The starting design was a 114-residue nanobody that sat against an archaeal glutaredoxin domain-containing protein, with its CDR loops covering a patch of helix and the neighbouring loops.

Target sequence: MDVTIYTKKDCDRCKAMKEFLNKYDISYTEKDIMNPEVGSELVKNDYITEHFCDENECIVITPVINIDGKWMYKEFFGINGFAEYRAKRFFNIG

Starting nanobody: QVQLVESGGGLVQVGGSLRLSCVVSGSIFHLSRVGWYRQAPGKRREMVADIKYNGKTNYAGSVKGRFTISRDNAKKTSYLQMNNVKPEDTGVYYCRLNSSESYWGQGTQVTVSS

Predicted complex (target, then binder):
Amino acid sequence: MDVTIYTKKDCDRCKAMKEFLNKYDISYTEKDIMNPEVGSELVKNDYITEHFCDENECIVITPVINIDGKWMYKEFFGINGFAEYRAKRFFNIG
Amino acid sequence: QVQLVESGGGLVQVGGSLRLSCVVSGSIFHLSRVGWYRQAPGKRREMVADIKYNGKTNYAGSVKGRFTISRDNAKKTSYLQMNNVKPEDTGVYYCRLNSSESYWGQGTQVTVSS
Repeated sequence: MDVTIYTKKDCDRCKAMKEFLNKYDISYTEKDIMNPEVGSELVKNDYITEHFCDENECIVITPVINIDGKWMYKEFFGINGFAEYRAKRFFNIG
Repeated sequence: QVQLVESGGGLVQVGGSLRLSCVVSGSIFHLSRVGWYRQAPGKRREMVADIKYNGKTNYAGSVKGRFTISRDNAKKTSYLQMNNVKPEDTGVYYCRLNSSESYWGQGTQVTVSS
């Protein structure tokens, strides 16, 4: 399972996701969208620009998550932020 | 803190060329829409050109084919290349960065002389 998370500074949702992944020993790659090279990678992707960007700004919500080539967000986050039991279900944890 | 500084304005003869620069100090330039606006005396500020984070451009009809907007994300800079300038291009040119908020520069004066 190839997990990549795209995060930014001062992101509580990003922190919650990383704490979960660390707690259950799930390996992941973290990429900082504040890095222009990372940002340039994302904004060239039509799926990202269509689903994670608005007319004026790209990556309006973080973290952006890719698992085995699939872009995800709602599998881990709900109206109240990080939804731990959604994440447990996704990763098949107890 | 986001700050925008325009430069490159000045006097240019009709039919001439001028290149404006907008340097942005701040951390998310590469993810934001950047635009150039202008205001002539007694007129409203109007859009001239903008460029999205993915490089797509939009131009006011009055400058299309004469002006070119570009961006260099590594330098956090937007450029407005003004070619074949006309008297109606005279005004103060402002840079605008659109993100969660709108940020404006102080403006740079362009004066087209005959």

Residues are numbered sequentially along each chain, not by an antibody scheme. In CDR1, I28 and H30 rested on target M34, L31 lay among target I33, G39, C58 and I59, and R33 hydrogen-bonded to target E55 and N56. Y53 in CDR2 spanned target V43 and the loop from C53 to C58. In CDR3, N98 touched target N56, and the S100 backbone hydrogen-bonded to target E57. All structures and binding outcomes here were computed, and none was checked by experiment.

The interface after N98F and S100K was predicted to be more stable. F98 lay against target N56 as the asparagine had, while K100 lost the backbone hydrogen bond and only grazed target E57. Binder S99 bonded to that glutamate instead, and Y53 traded target D54 and E57 for T49. Neither replacement could be credited separately, and the double mutant became the baseline.

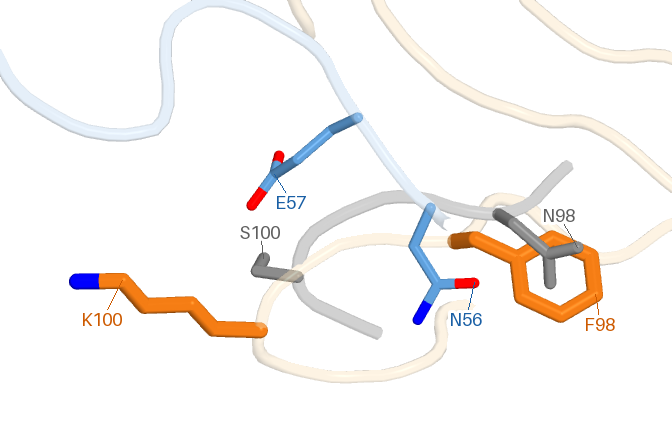
N98F and S100K beside target N56 and E57, with old side chains gray, new ones orange and target residues blue. Only one of the repeated predictions is pictured each time, with dashes for its possible hydrogen bonds; the description keeps to bonds found in a majority of the models.

Under L31I, modelled binding was worse. Isoleucine kept the backbone hydrogen bond to target C58 and touched E57, but gave up target I33, G39 and I59. Branching closer to the backbone probably kept it from filling this largely nonpolar patch.

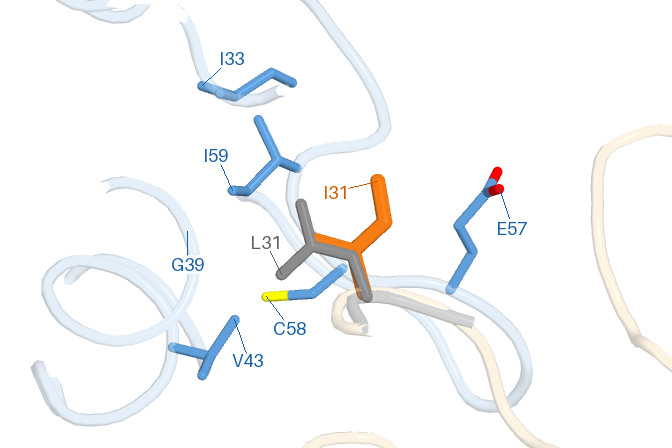
L31I with target I33, G39, V43, E57, C58 and I59.

Predicted binding with I28Y, L31R and R33Y worsened sharply, and the mutant could not be placed reliably on the target. It put a charge where leucine had met nonpolar residues and removed the baseline's salt bridge from R33 to target E55. Either could have mattered, as could the added bulk at binder position 28.

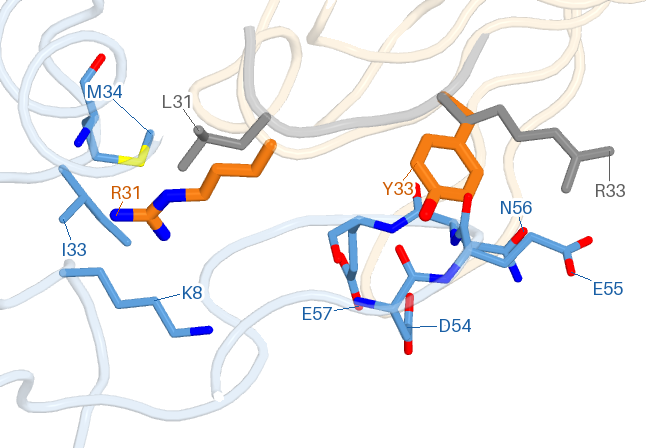
L31R and R33Y laid onto the baseline pose, near target I33, M34 and D54 to E57.

When S102T was introduced, the prediction was for roughly steady binding. Neither serine nor threonine made lasting contact with the target from this CDR3 position. Binder Y53 lost target T49 at no evident cost, and the baseline was kept.

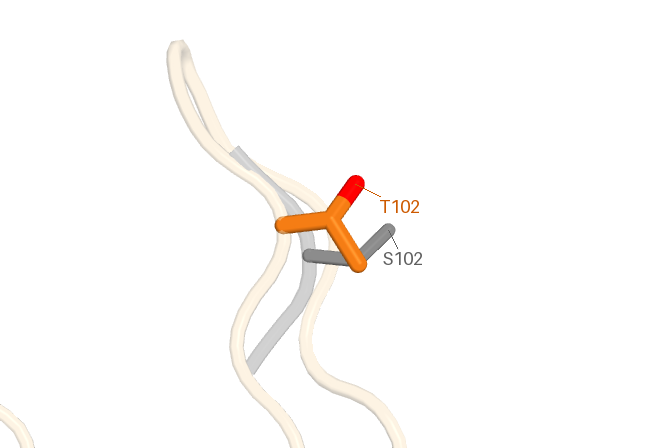
S102T, with no target residue close enough to be drawn.

The expected effect of Y53H on affinity was detrimental. Histidine still lay against target V43 and C58 but no longer reached T49. Its smaller, more polar ring probably covered this surface less well than tyrosine.

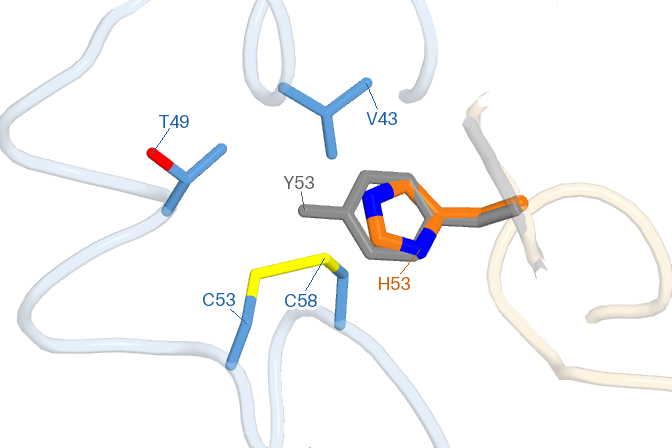
Y53H with target V43, T49, C53 and C58.

Next came Y53I, which hurt predicted binding. Isoleucine also kept target V43 and C58 and missed T49. Elsewhere, binder I28 lost target I33, and the K100 backbone gained a hydrogen bond to target E57. Hydrophobicity alone apparently could not stand in for tyrosine's long, flat side chain.

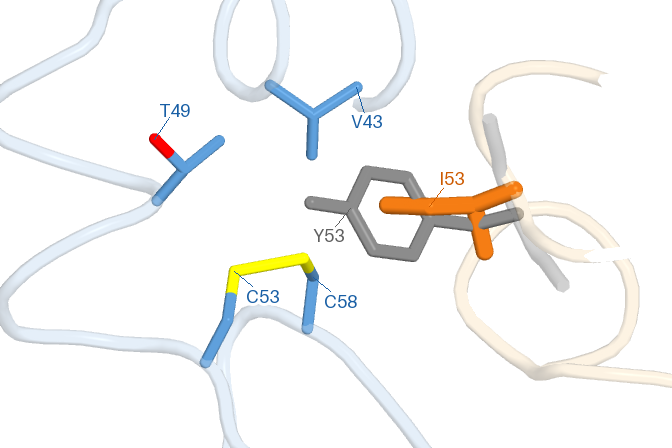
Y53I with target V43, T49, C53 and C58.

The modelled interface after F98N and S102P was about as stable as before. The restored asparagine touched target N56, and the proline made no lasting contact. Binder Y53 regained target D54 and E57 in place of T49, while I28 lost target I33. This suggested that a ring at binder position 98 was dispensable, although the baseline retained it.

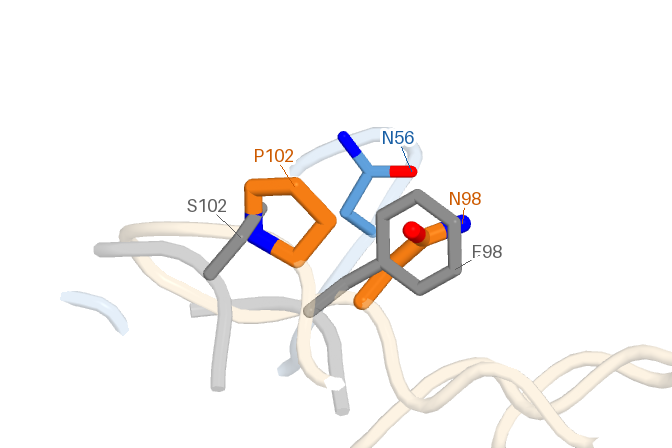
F98N and S102P, with target N56.

Under H30V, computed binding was essentially unaffected. Histidine had hydrogen-bonded to the backbone of target I33 and leaned on M34 and P36, whereas valine met target G39 and S40. Binder Y53 added contacts with target C53, D54 and E57, so gains may have offset losses. The replacement was not carried forward.

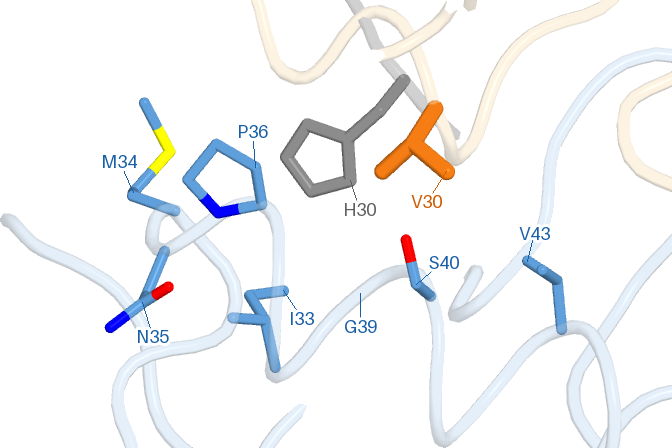
H30V with target I33, M34, P36, G39 and S40.

Binding with S32P was predicted to worsen greatly, and no dependable complex emerged. Serine had only brushed target N56 and E57, but its binder neighbours L31 and R33 both made backbone hydrogen bonds to the target. Proline lacks an amide hydrogen and restricts the backbone, so it may have distorted that stretch.

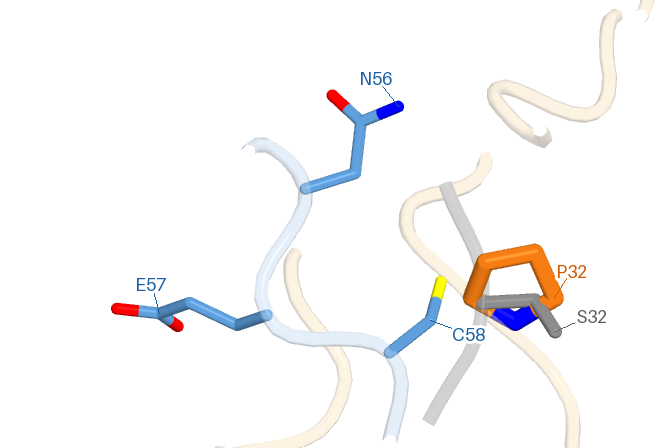
S32P with target N56, E57 and C58.

Introducing I28R and L31I gave much looser predicted binding, with the nanobody's placement uncertain. L31I alone had done less harm, which pointed to an added cost from arginine. A charged side chain plausibly suited target I33 and M34 poorly, where the baseline had offered a nonpolar one.

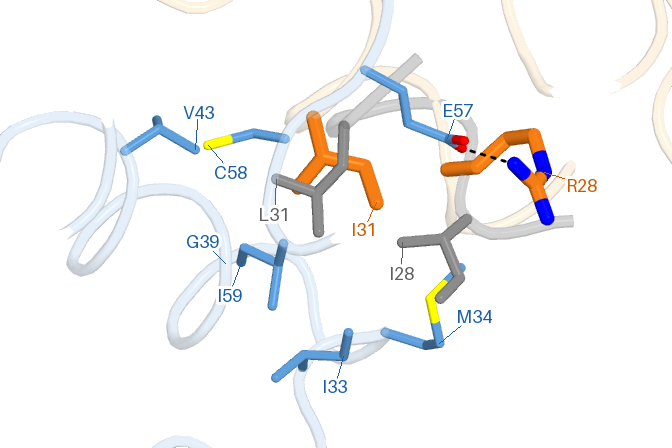
I28R and L31I with target I33, M34, G39, C58 and I59.

The computed effect of R33Y on affinity was strongly detrimental, leaving no trustworthy bound arrangement. Arginine had formed a salt bridge with target E55 and both hydrogen-bonded to and lain along N56. A rigid, neutral ring probably could not do the same on this acidic loop. This replacement alone could have accounted for the earlier triple mutant's result.

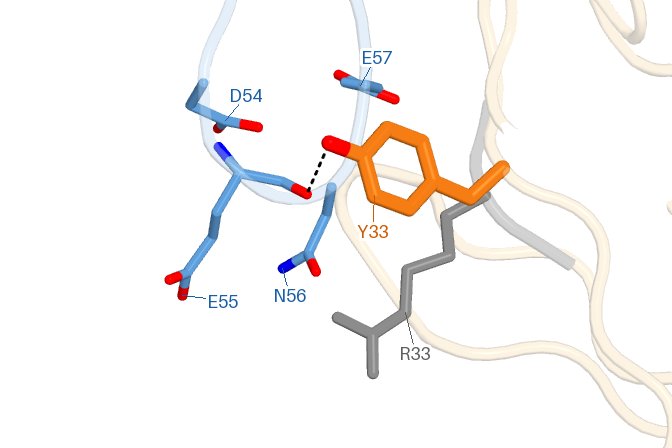
R33Y with target D54, E55, N56 and E57.

The next mutant combined L31F, T57P and S102T, which together helped predicted binding. F31 kept target I33, G39 and C58 and exchanged I59 for V43, while P57 and T102 made no lasting contact. Binder R33 and Y53 gained hydrogen bonds to the backbones of target E55 and D54, respectively. Y53 also traded target T49 for C53, and binder I28 drew away from target I33 and M34. Better filling by phenylalanine was a plausible cause, though it was never isolated. All three replacements entered the baseline.

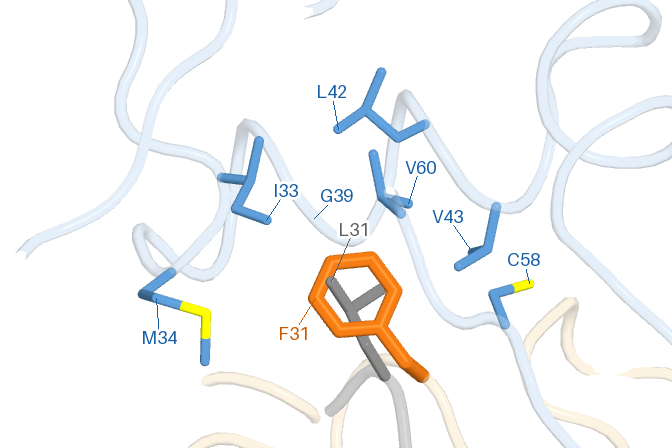
L31F with target I33, G39, L42, V43, C58 and V60.

The interface after Y53N was predicted to be far less stable, and its geometry was unresolved. Tyrosine had covered target V43, C53, N56, E57 and C58 and hydrogen-bonded to the D54 backbone. Asparagine was probably too short and polar to span that surface.

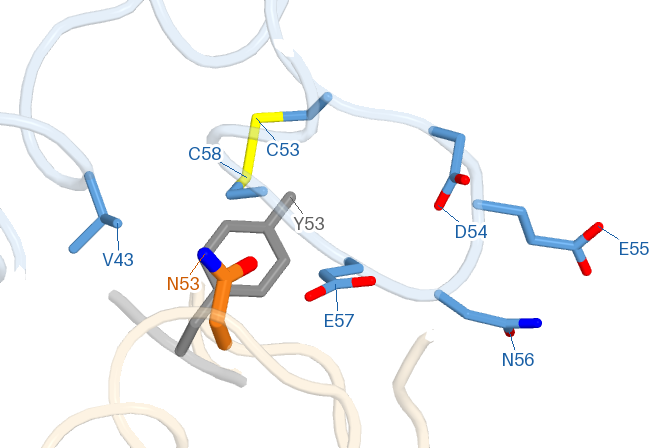
Y53N with target V43 and C53 to C58.

Under S32D, R33M and N54T, modelled binding was much worse, with no reliable placement. Binder S32 and N54 had only skimmed the target, whereas R33 had held target E55 and N56. Removing a positive charge while adding a negative one near target E55 and E57 may have caused repulsion, but the replacements could not be separated.

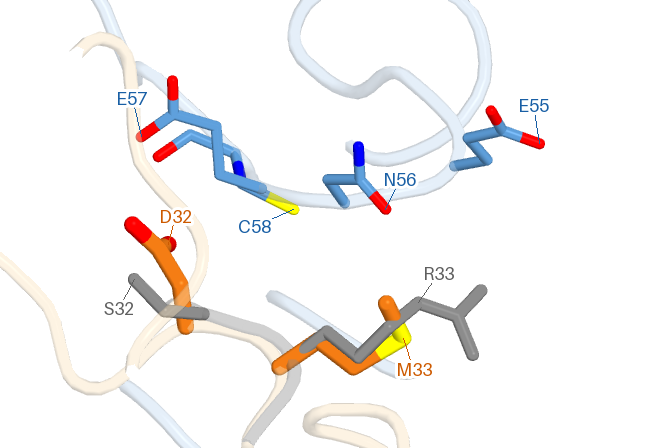
S32D and R33M laid onto the baseline pose, near target E55 to C58.

Predicted binding with I28H and H30L worsened. H28 only grazed target M34 and E57, little changed from isoleucine's light touch on M34, and L30 met target G39 instead of P36. Binder F31 gained target I59, but framework N73 lost its hydrogen bond to target S40. That loss may have contributed, though the contacts did not single out either replacement.

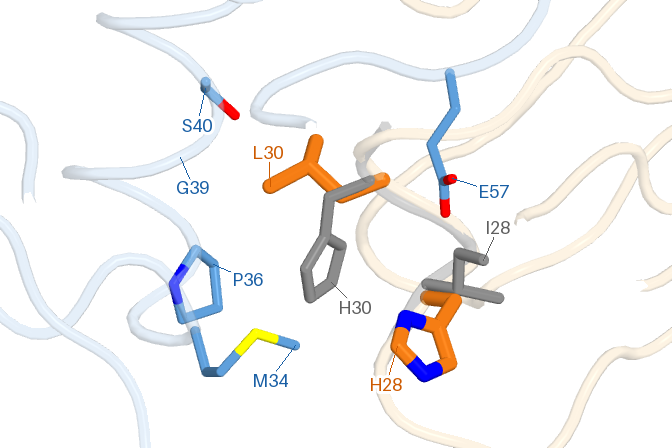
I28H and H30L with target M34, P36, G39, S40 and E57.

When I28L was introduced, the prediction was for much tighter binding. Leucine settled against target M34, which isoleucine had scarcely reached in this baseline. Moving the branch one carbon outward probably gave a better fit to the methionine, although that contact hardly explained the size of the gain. This mutant became the baseline.

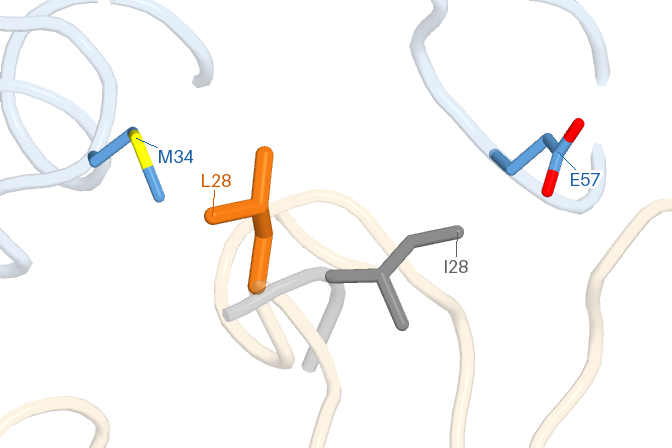
I28L with target M34 and E57.

The expected effect of Y53L on affinity was severely detrimental, and no credible complex was obtained. Leucine lacked the ring and hydroxyl with which tyrosine had stretched from target V43 to the D54 backbone. As with the other replacements here, the likely shortfall was in reach and shape.

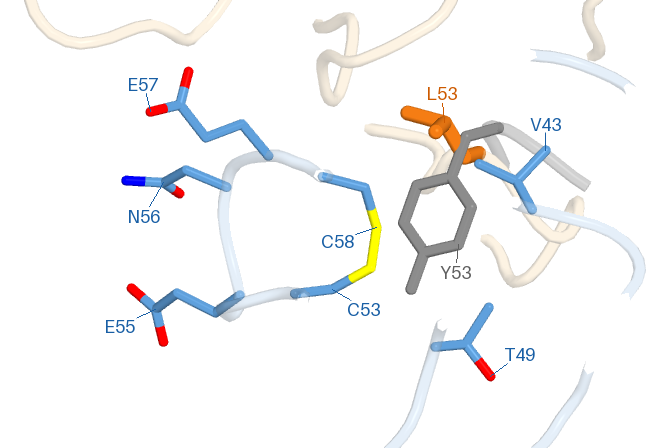
Y53L with target V43, T49, C53 and E55 to C58.

Then came F31Y with R33M, a pair that hurt modelled binding. Y31 added a hydrogen bond to the backbone of target I33 but lost L42. M33 kept its backbone pairing and packing with target N56 but lost arginine's other hydrogen bonds to E55 and N56, and binder K52 also left target E55. Those losses plausibly outweighed the new bond, though neither replacement was tested alone.

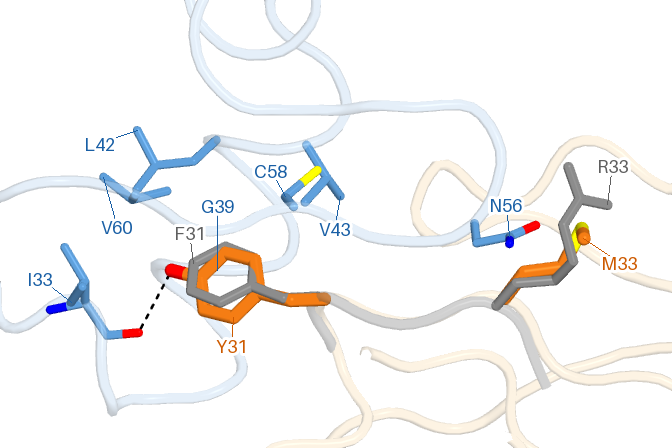
F31Y and R33M with target I33, G39, L42, V43, N56, C58 and V60.

The interface after L28K and N54Y was computed to be far less stable, with no well-defined binding position. Lysine put a charge where leucine had rested on target M34, and tyrosine added bulk where asparagine had just brushed target V43 and K44. Either could have been responsible.

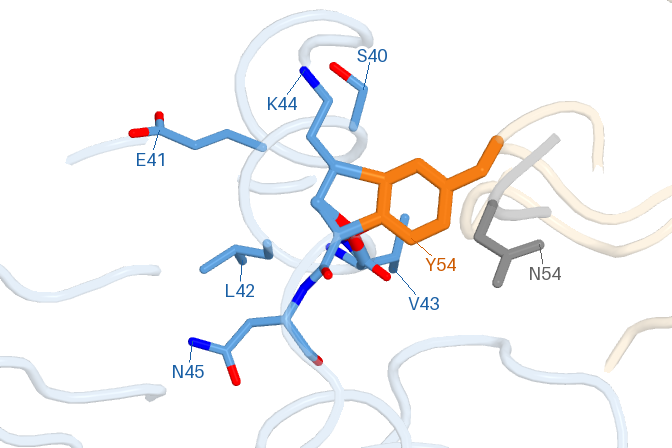
N54Y with target S40 to N45.

The best design overall was the baseline established by I28L, which also carried L31F, T57P, N98F, S100K and S102T. It was predicted to bind far better than the starting nanobody, through a confidently modelled interface.

Final nanobody: QVQLVESGGGLVQVGGSLRLSCVVSGSLFHFSRVGWYRQAPGKRREMVADIKYNGKPNYAGSVKGRFTISRDNAKKTSYLQMNNVKPEDTGVYYCRLFSKETYWGQGTQVTVSS

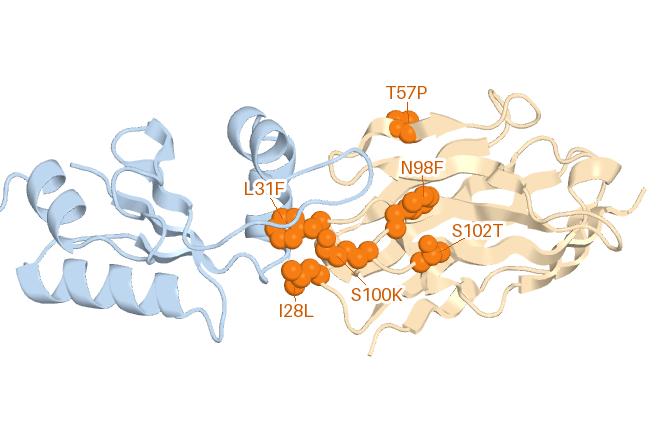
The final complex, with the target pale blue, the binder pale orange and side chains that differ from the start as orange spheres.

The predictions favored an interface carried by binder positions 28, 31, 33 and 53. On the nonpolar side, they favored leucine at 28 against target M34 and, less certainly, phenylalanine at 31 among target I33, G39, L42, V43, C58 and V60. Along the acidic loop, they favored arginine at 33 for hydrogen bonds to target E55 and N56, and tyrosine at 53 to bridge target V43 and the stretch from C53 to C58. Binder positions 30, 98 and 102 appeared more tolerant. The predictions disfavored proline at binder position 32, isoleucine at 31 and every smaller side chain tried at 53, along with all mutants that removed R33 or placed a positive charge at 28 or 31.